# Substitutions in a nanobody against ribosomal protein L18e

The target is the archaeal 50S ribosomal protein L18e: MTKTNKEVLQMITNLKNMESKLISRVADEISRTGKKGREVNLTRLNRFTKENETIIVPGKVLGGGDIDHKITISALKFSRGALSKLEKSGSKIVPLYELMKEPVQGKKIRIIG

The starting nanobody, numbered sequentially along its chain, is: QVQLVESGGGSVQAGGSLRLSCAASGSDFRLILVGWYRQAPGKQRELVAAIDSRGSTDYADFVKGRFTISRDNAKNTVYLQMNSLKPEDTAVYYCKALLLPRSSPNELRQYWGQGTQVTVSS

Predicted starting complex, target first:
């Protein structure tokens, strides 16, 4: 685990107290089962996203597969493998509340899961 | 397109009350979350209260029971009842909506209102 991956994991942990009840509510609202977290691997992300898209996964992102373009992504959880590969692709991992603070009207955020 | 229109702002003396409204109009959509934010001069915009599609609410700690967020699904409108107002509550209040268009149910969209001024004089 590189220093950069550790710094990303630490940033996610430090934002845990800023844990957004909004993340859980967004996941709840867009999940048909309510409590079931979705699991999405990088193969699926690579297949269904385009470079520079903004993505929400209402569940966990797994490290299976690869991603060959950069995205901006928020999820409830990331596996360590997913974090590493997303960083290598130049992708930006952001907390959901940061995505929701942007003042851009009508900003499209795709839901993959 | 979706439009968010805030109303209900104005000037009031400390201890008074105001009721802010945020009406969402436009194309077919599902409102996922509606929140009220405020921004005082020189400060960052901060969350005041939020309500989801099921009526579950959250409040910032500084609200301390003085404000109540509610929704009227028939009017597609969210309210912020503000009681026991203090000069510190002076700010521009914005509503924000997260929604899913029925035509694009996997594409979350966010919209902000233009803001409504609340001024609380001592």
């Amino acid at each position: 685990m590189t220093k950069t991956n550790k710094e990303v994991l630490q940033m996610i942990t430090n934002l845990k107290n800023m844990e957004s009840k909004l993340i859980s509510r967004v996941a709840d609202e867009i999940s048909r089962t309510g409590k079931k977290g979705r699991e999405v691997n990088l193969t699926r992300l690579n297949r269904f996203t385009k470079e520079n898209e903004t993505i929400i996964v209402p569940g966990k992102v797994l490290g299976g597969g690869d991603i060959d373009h950069k995205i901006t992504i928020s999820a409830l959880k990331f596996s360590r493998g997913a974090l590493s590969k997303l960083e290598k692709s130049g992708s930006k991992i952001v907390p959901l509340y940061e995505l929701m603070k942007e003042p851009v009207q009508g900003k499209k955020i795709r839901i993959i899961g | 397109q979706v439009q968010l229109v805030e109303s209900g702002g104005g000037s009031v003396q400390a201890g008074g009350s105001l009721r802010l409204s945020c009406a969402a109009s436009g194309s077919d959509f599902r409102l996922i979350l509606v929140g009220w934010y405020r921004q005082a001069p020189g400060k960052q915009r901060e969350l005041v209260a939020a309500i989801d599609s099921r009526g579950s609410t959250d409040y910032a700690d500084f609200v301390k029971g003085r404000f109540t967020i509610s929704r009227d699904n028939a009017k597609n409108t969210v309210y912020l009842q503000m009681n026991s107002l203090k000069p510190e509550d002076t700010a521009v209040y914005y509503c924000k909506a997260l929604l899913l268009p029925r035509s694009s149910p996997n594409e979350l969209r966010q919209y902000w209102g233009q803001g409504t001024q609340v001024t609380v004089s001592s």

All structures and outcomes here are computed predictions, and none has been confirmed by experiment.

Variant 1. R109P replaces an arginine in the binder's CDR3. The starting design has no reliable pose, so its residues have no assignable contacts. Looking at R109P, the predicted binding verdict is unfavorable. The pose remains uncertain. Proline restricts the backbone and removes an amide hydrogen, which may suit this loop poorly. The starting sequence remains the working design.

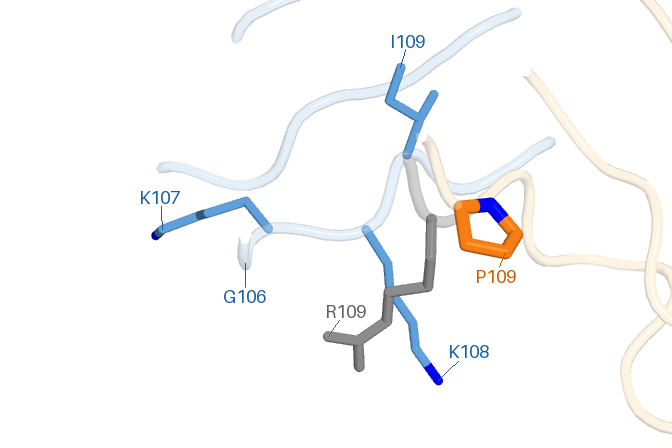
R109P beside target Gly106, Lys107, Lys108 and Ile109, with the old side chain gray, the new one orange and target residues blue. The close-ups each come from a single predicted structure, whose polar contacts are dashed; the text goes by what most predictions agree on, which may be fewer bonds.

Variant 2. I32H puts a polar ring in place of a branched hydrocarbon in CDR1, where contacts are likewise undefined. With I32H, predicted affinity for the target will probably stay put. Histidine brings no dependable pose either, and Ile32 is kept.

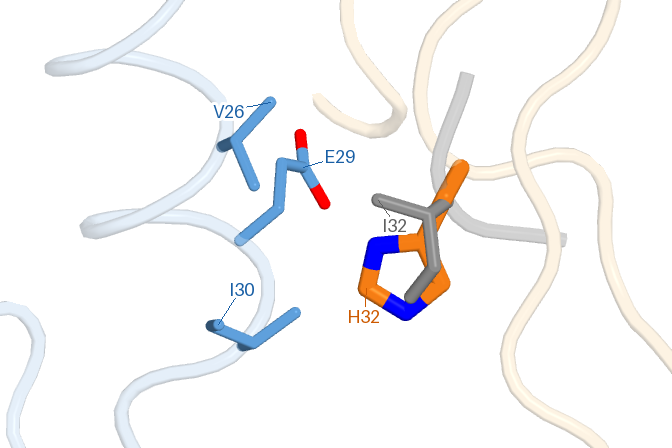
I32H with target Val26, Glu29 and Ile30.

Variant 3. T57D adds a negative charge to CDR2, at a threonine with no known partner. Between T57D and the working design, modelled binding is a tie. The binder's placement is still unresolved, and the substitution is set aside.

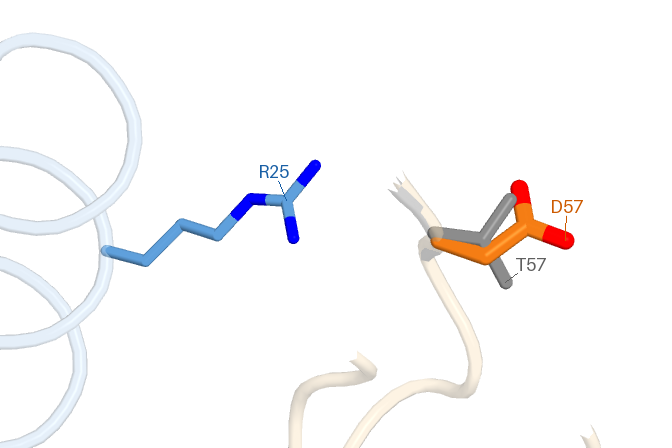
T57D near target Arg25, with the old binder superimposed on the new pose.

Variant 4. L98E/E107W changes two CDR3 residues of undetermined contacts, adding an acid at one and trading an acid for a large aromatic ring at the other. Checked in silico, the pair looks like a wash. No trustworthy pose emerges, and the two effects could be small or could cancel. Neither substitution is kept.

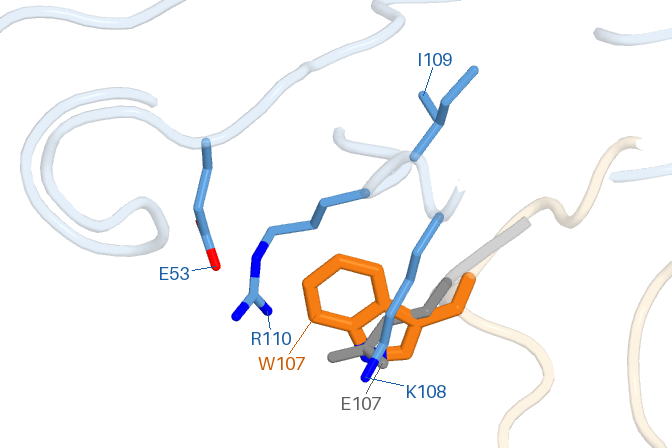
E107W with target Glu53, Lys108, Ile109 and Arg110.

Variant 5. S56D places an acid in CDR2, at a serine that cannot be located against the target. Computationally, the binder carrying S56D binds comparably to the working design. As at neighboring position 57, the extra charge fails to settle the pose, and it is dropped.

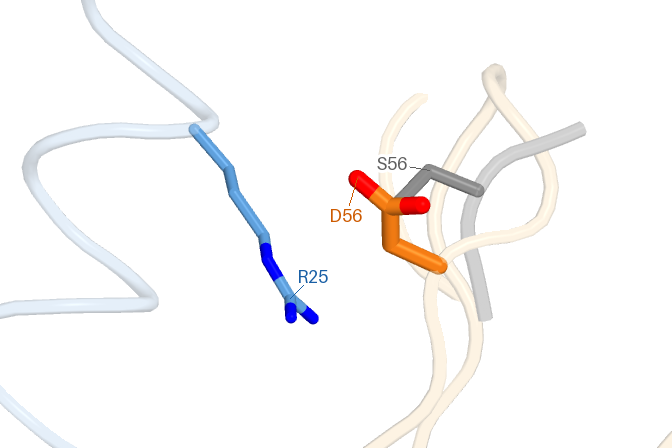
S56D near target Arg25.

Variant 6. I32M exchanges the CDR1 isoleucine, still without defined contacts, for a longer and more flexible nonpolar side chain. For I32M, the computed binding verdict is unfavorable. With both poses uncertain, no contact explains the loss. Ile32 stays.

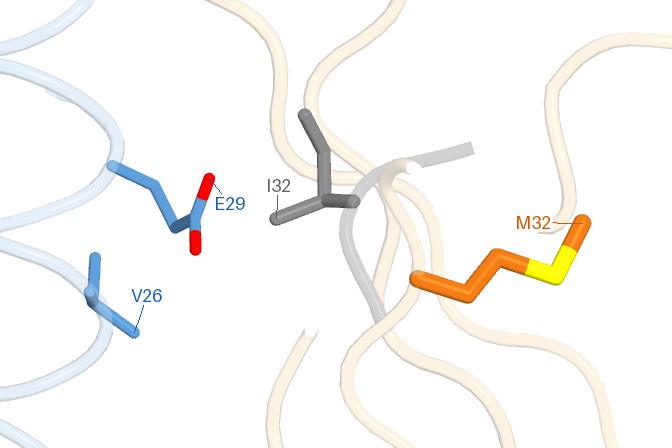
I32M with target Val26 and Glu29.

Variant 7. L98I/Y111M alters two CDR3 residues with no established partners, moving a branch point in one and removing the ring from the other. In the event of L98I/Y111M, affinity is expected to stay about the same. The complex remains ill defined, so this says little about either position. The working design is unchanged.

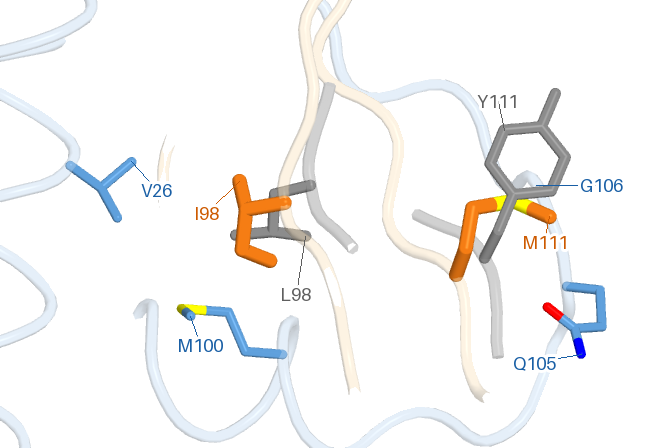
L98I/Y111M with target Val26, Met100, Gln105 and Gly106.

Variant 8. D52S/E107Y removes two acids of unassigned contacts, one in CDR2 and one in CDR3. Against the working design, the predicted binding advantage goes to the variant. A credible pose now appears. Binder Tyr107 lies against target Lys108 and Arg110 and hydrogen-bonds to the latter, while binder Ser52 just grazes target Glu29. A tyrosine ring suits the long stems of basic side chains, and losing Asp52 may relieve repulsion from Glu29. Either or both could be responsible. The pair enters the working design.

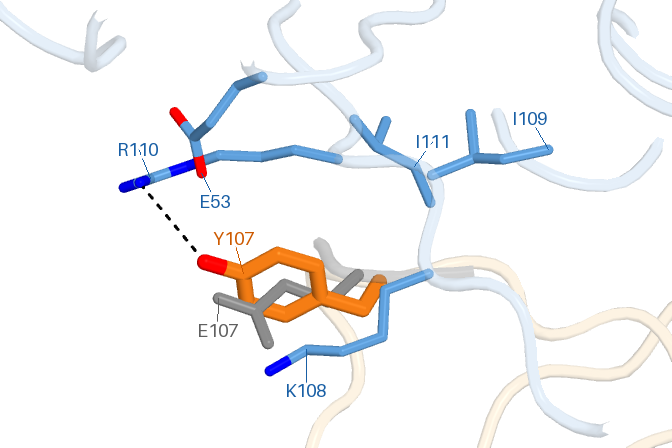
E107Y with target Glu53, Lys108, Ile109, Arg110 and Ile111.

Variant 9. Q110T shortens a CDR3 residue. Binder Gln110 rests on target Met100 and hydrogen-bonds to the backbone of Met100 and Glu102, while its main chain pairs with target Gly106 and Lys107. Checked in silico, Q110T looks like an upgrade in binding. Threonine keeps only the main-chain bonds. Elsewhere, binder Leu98 gains contact with target Val26, while binder Asp58 and Leu100 lose their packing on target Arg25 and Ile30, respectively. Threonine favors an extended backbone, so it may steady the pairing with the target's strand enough to outweigh the lost contacts. Thr110 is carried forward.

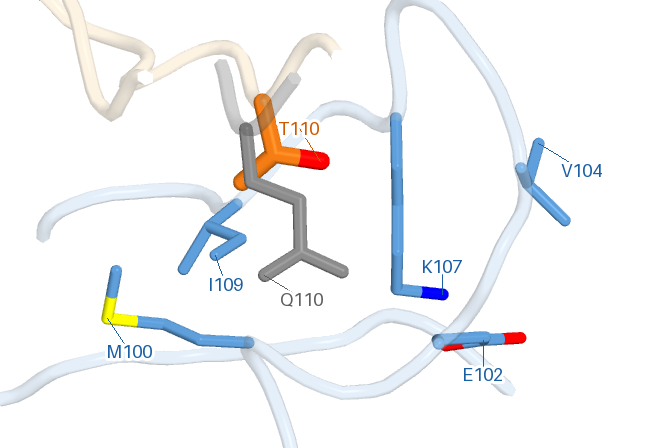
Q110T with target Met100, Glu102, Val104, Lys107 and Ile109.

Variant 10. R54L/L108K removes a charge from CDR2 and adds one to CDR3. Binder Arg54 forms a salt bridge with target Glu29 and lies against the like-charged target Arg32. Binder Leu108 nestles against target Ile56 and Ile111, its backbone paired with target Ile109. Computationally, this variant binds far less favorably than the working design. The pose is no longer reliable. Lysine among isoleucines is a plausible cause, though the lost salt bridge may contribute. Both substitutions are discarded.

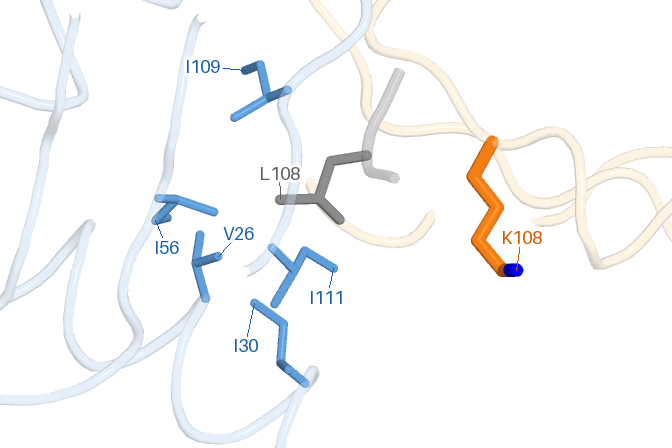
L108K with target Val26, Ile30, Ile56, Ile109 and Ile111, with the variant superimposed on the earlier design's pose.

Variant 11. S53A removes the hydroxyl from a CDR2 serine that hydrogen-bonds to target Glu29. Looking at S53A, the predicted binding verdict is neutral. Alanine simply rests against Glu29, suggesting that the hydrogen bond adds little, perhaps because water competes for it. The working design retains Ser53.

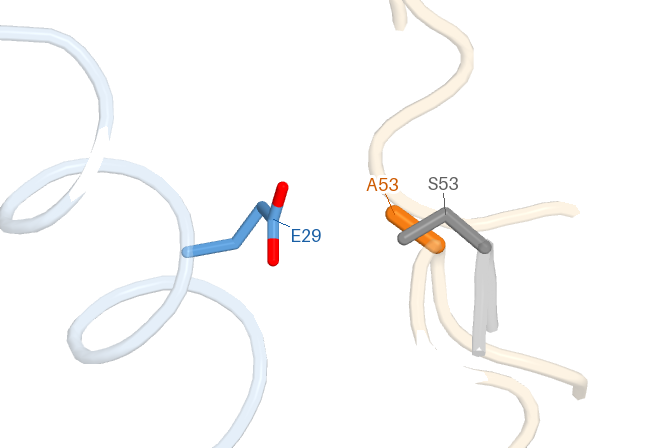
S53A with target Glu29.

Variant 12. L33Y/R109G enlarges a CDR1 residue and strips a side chain from CDR3. Binder Leu33 touches target Leu22. Binder Arg109 hydrogen-bonds to the backbone of target Gly106 and lies along target Lys108, despite their like charges. With L33Y/R109G, predicted affinity will probably fall sharply. The model loses its defined pose. Tyrosine may crowd the target's helix, and glycine may loosen the paired CDR3 segment, but the effects cannot be separated. Neither is adopted.

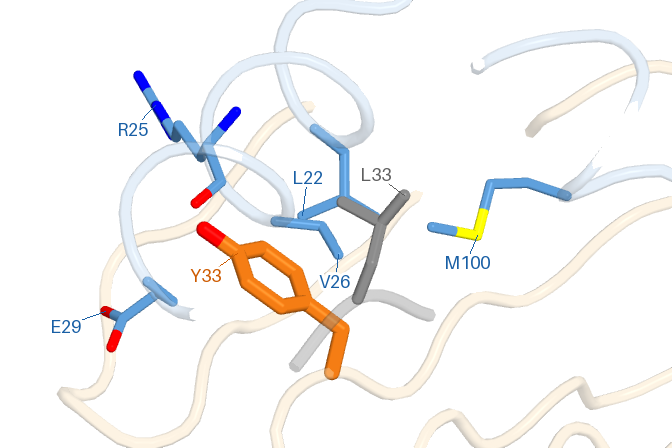
L33Y with target Leu22, Arg25, Val26, Glu29 and Met100.

Variant 13. I32R introduces a positive charge in CDR1, where binder Ile32 now sits against target Val26 and Glu29. Between I32R and the working design, the modelled binding advantage lies with the variant. The arginine lies along Glu29, forms a salt bridge with it and hydrogen-bonds to its backbone. Binder Arg30 and Arg54 give up their own salt bridges to that glutamate. Binder Leu33 shifts from target Leu22 to Arg25 and Glu29, and framework Leu47 takes up the contact with Leu22.

One well-placed arginine apparently serves Glu29 better than the previous two. Histidine and methionine lack its combination of reach and full charge, although they were tested before a pose was established. Arg32 joins the working design.

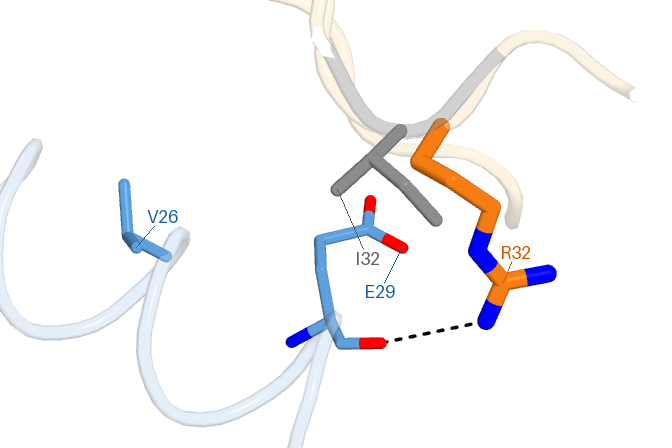
I32R with target Val26 and Glu29.

Variant 14. R109Y replaces the CDR3 arginine that bonds to the backbone of target Gly106 and lies beside target Lys108. Checked in silico, R109Y makes little difference to binding. Tyrosine keeps the packing on Lys108 and sheds both the hydrogen bond and the charge repulsion, which may offset each other. Binder Asp58 also loses packing on target Arg25, and binder Arg32 comes near the target's own Arg32. Together with the proline and glycine variants, this suggests that position 109 needs a strand-compatible residue more than a charge. Arg109 stays.

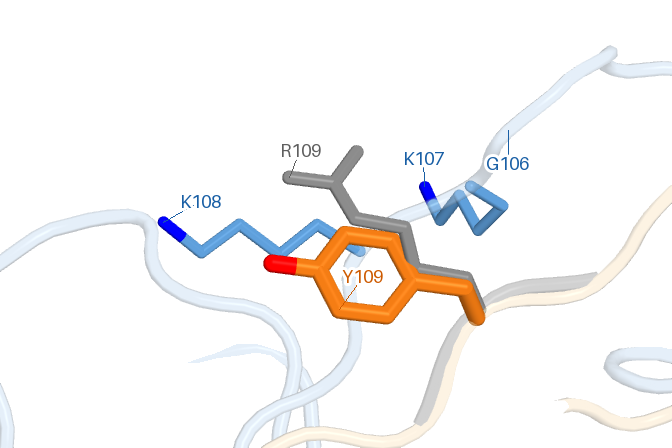
R109Y with target Gly106, Lys107 and Lys108.

Variant 15. R32W substitutes a bulky aromatic residue for the CDR1 arginine that grips target Glu29 through a salt bridge, packing and a bond to its backbone. Computationally, the binder carrying R32W binds far more weakly than the working design. Tryptophan touches target Val26, Glu29 and Ile30 and hydrogen-bonds to Glu29, but cannot form the salt bridge. Binder Ser56 gains contact with target Arg25, while binder Leu33, Leu47 and Leu98 lose contact with target Glu29, Leu22 and Val26, respectively. The ring probably sacrifices charge pairing and disturbs the fit along the helix. Arginine is retained.

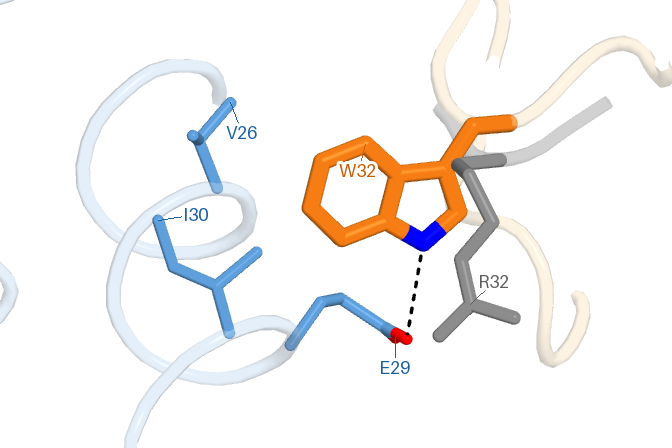
R32W with target Val26, Glu29 and Ile30.

Variant 16. N106M makes a polar CDR3 residue nonpolar. Binder Asn106 hydrogen-bonds to target Arg32, and its main chain pairs with target Ile111. For N106M, the predicted binding verdict is strongly unfavorable. Methionine preserves only the main-chain pairing. Binder Arg32 and Arg54 now lie close to target Arg32, binder Arg32 loses its packing and backbone bond with target Glu29, and binder Leu47 leaves target Leu22. The asparagine may hold the target's arginine in a position compatible with the nearby CDR1 contacts. Asn106 is kept.

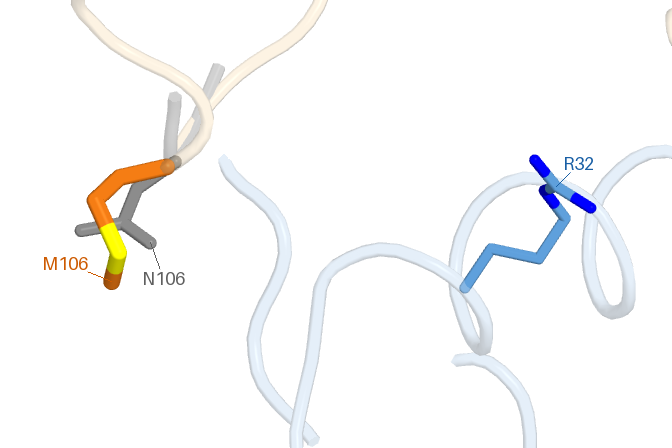
N106M with target Arg32.

Variant 17. Y111K replaces a CDR3 tyrosine that lies over target Gln105 and Gly106. In the event of Y111K, affinity is expected to drop steeply. Lysine makes only glancing contact with those residues. Binder Thr110 loses its main-chain bond to target Lys107, and binder Arg32 its packing on target Glu29. Framework Trp112 gains packing on target Gln105 but loses its bond to the backbone of Glu102. A flat ring can cover the backbone exposed at a glycine, and it probably braces this end of the strand pairing as a flexible, charged chain cannot. Tyr111 remains.

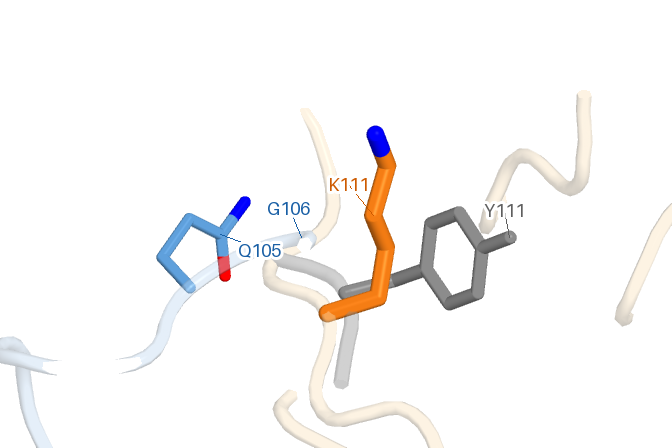
Y111K with target Gln105 and Gly106.

Variant 18. L98R puts a charge in CDR3, where binder Leu98 contacts target Val26 and Met100. Against L98R, the working design holds a large predicted advantage in binding. The variant has no dependable pose, probably because arginine is too long and polar for this hydrophobic site. The earlier glutamate and isoleucine variants had no defined interface to lose, so their neutral results do not establish tolerance here. Leu98 is retained.

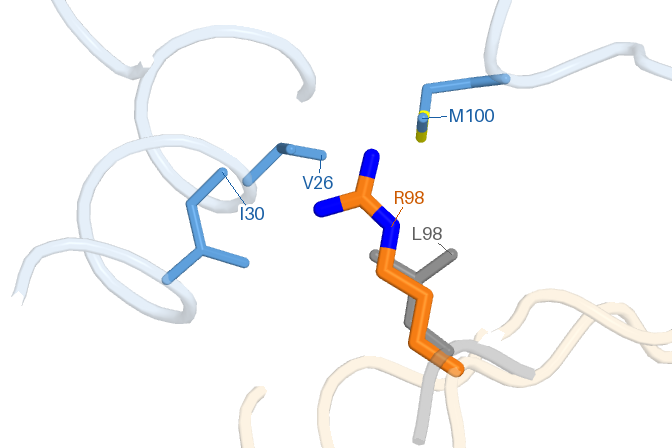
L98R with target Val26, Ile30 and Met100, with the variant superimposed on the earlier design's pose.

The best design overall carries I32R/D52S/E107Y/Q110T. It is predicted to bind far better than the starting nanobody, with an interface modelled at moderate confidence.

Its sequence is: QVQLVESGGGSVQAGGSLRLSCAASGSDFRLRLVGWYRQAPGKQRELVAAISSRGSTDYADFVKGRFTISRDNAKNTVYLQMNSLKPEDTAVYYCKALLLPRSSPNYLRTYWGQGTQVTVSS

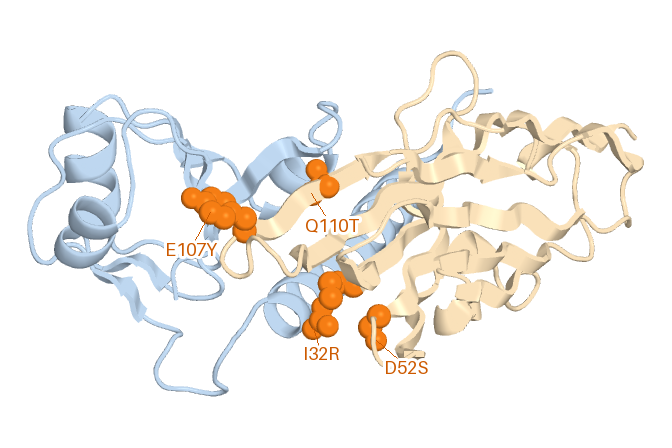
The whole final complex, with the target pale blue, the binder pale orange and side chains that differ from the start as orange spheres.

The predictions favor a binder that engages two features of L18e. The first is the strand from target Gly106 to Ile111, which pairs with the binder's backbone at positions 106, 108 and 110. Along this stretch, the models favor a hydrogen-bonding asparagine at 106 for target Arg32, a strand-forming threonine at 110, and an aromatic ring at 111 over target Gln105 and Gly106. Tyrosine at 107 against target Lys108 and Arg110, and leucine at 108 among the target's isoleucines, also appear suitable, although neither position was varied alone.

The second feature is the helical face from target Met18 to Ile30. Here the predictions favor arginine at binder position 32 to pair with target Glu29, and leucine at 98 against target Val26 and nearby Met100. Binder Leu33 and Leu47 add nonpolar packing, and binder Asp58 forms a salt bridge with target Arg25.

Binder position 53 tolerates alanine, and 109 tolerates tyrosine. The predictions argue against a positive charge at 98 or 111, tryptophan at 32, methionine at 106 and proline at 109. Less certainly, they also disfavor lysine at 108, tyrosine at 33 and glycine at 109.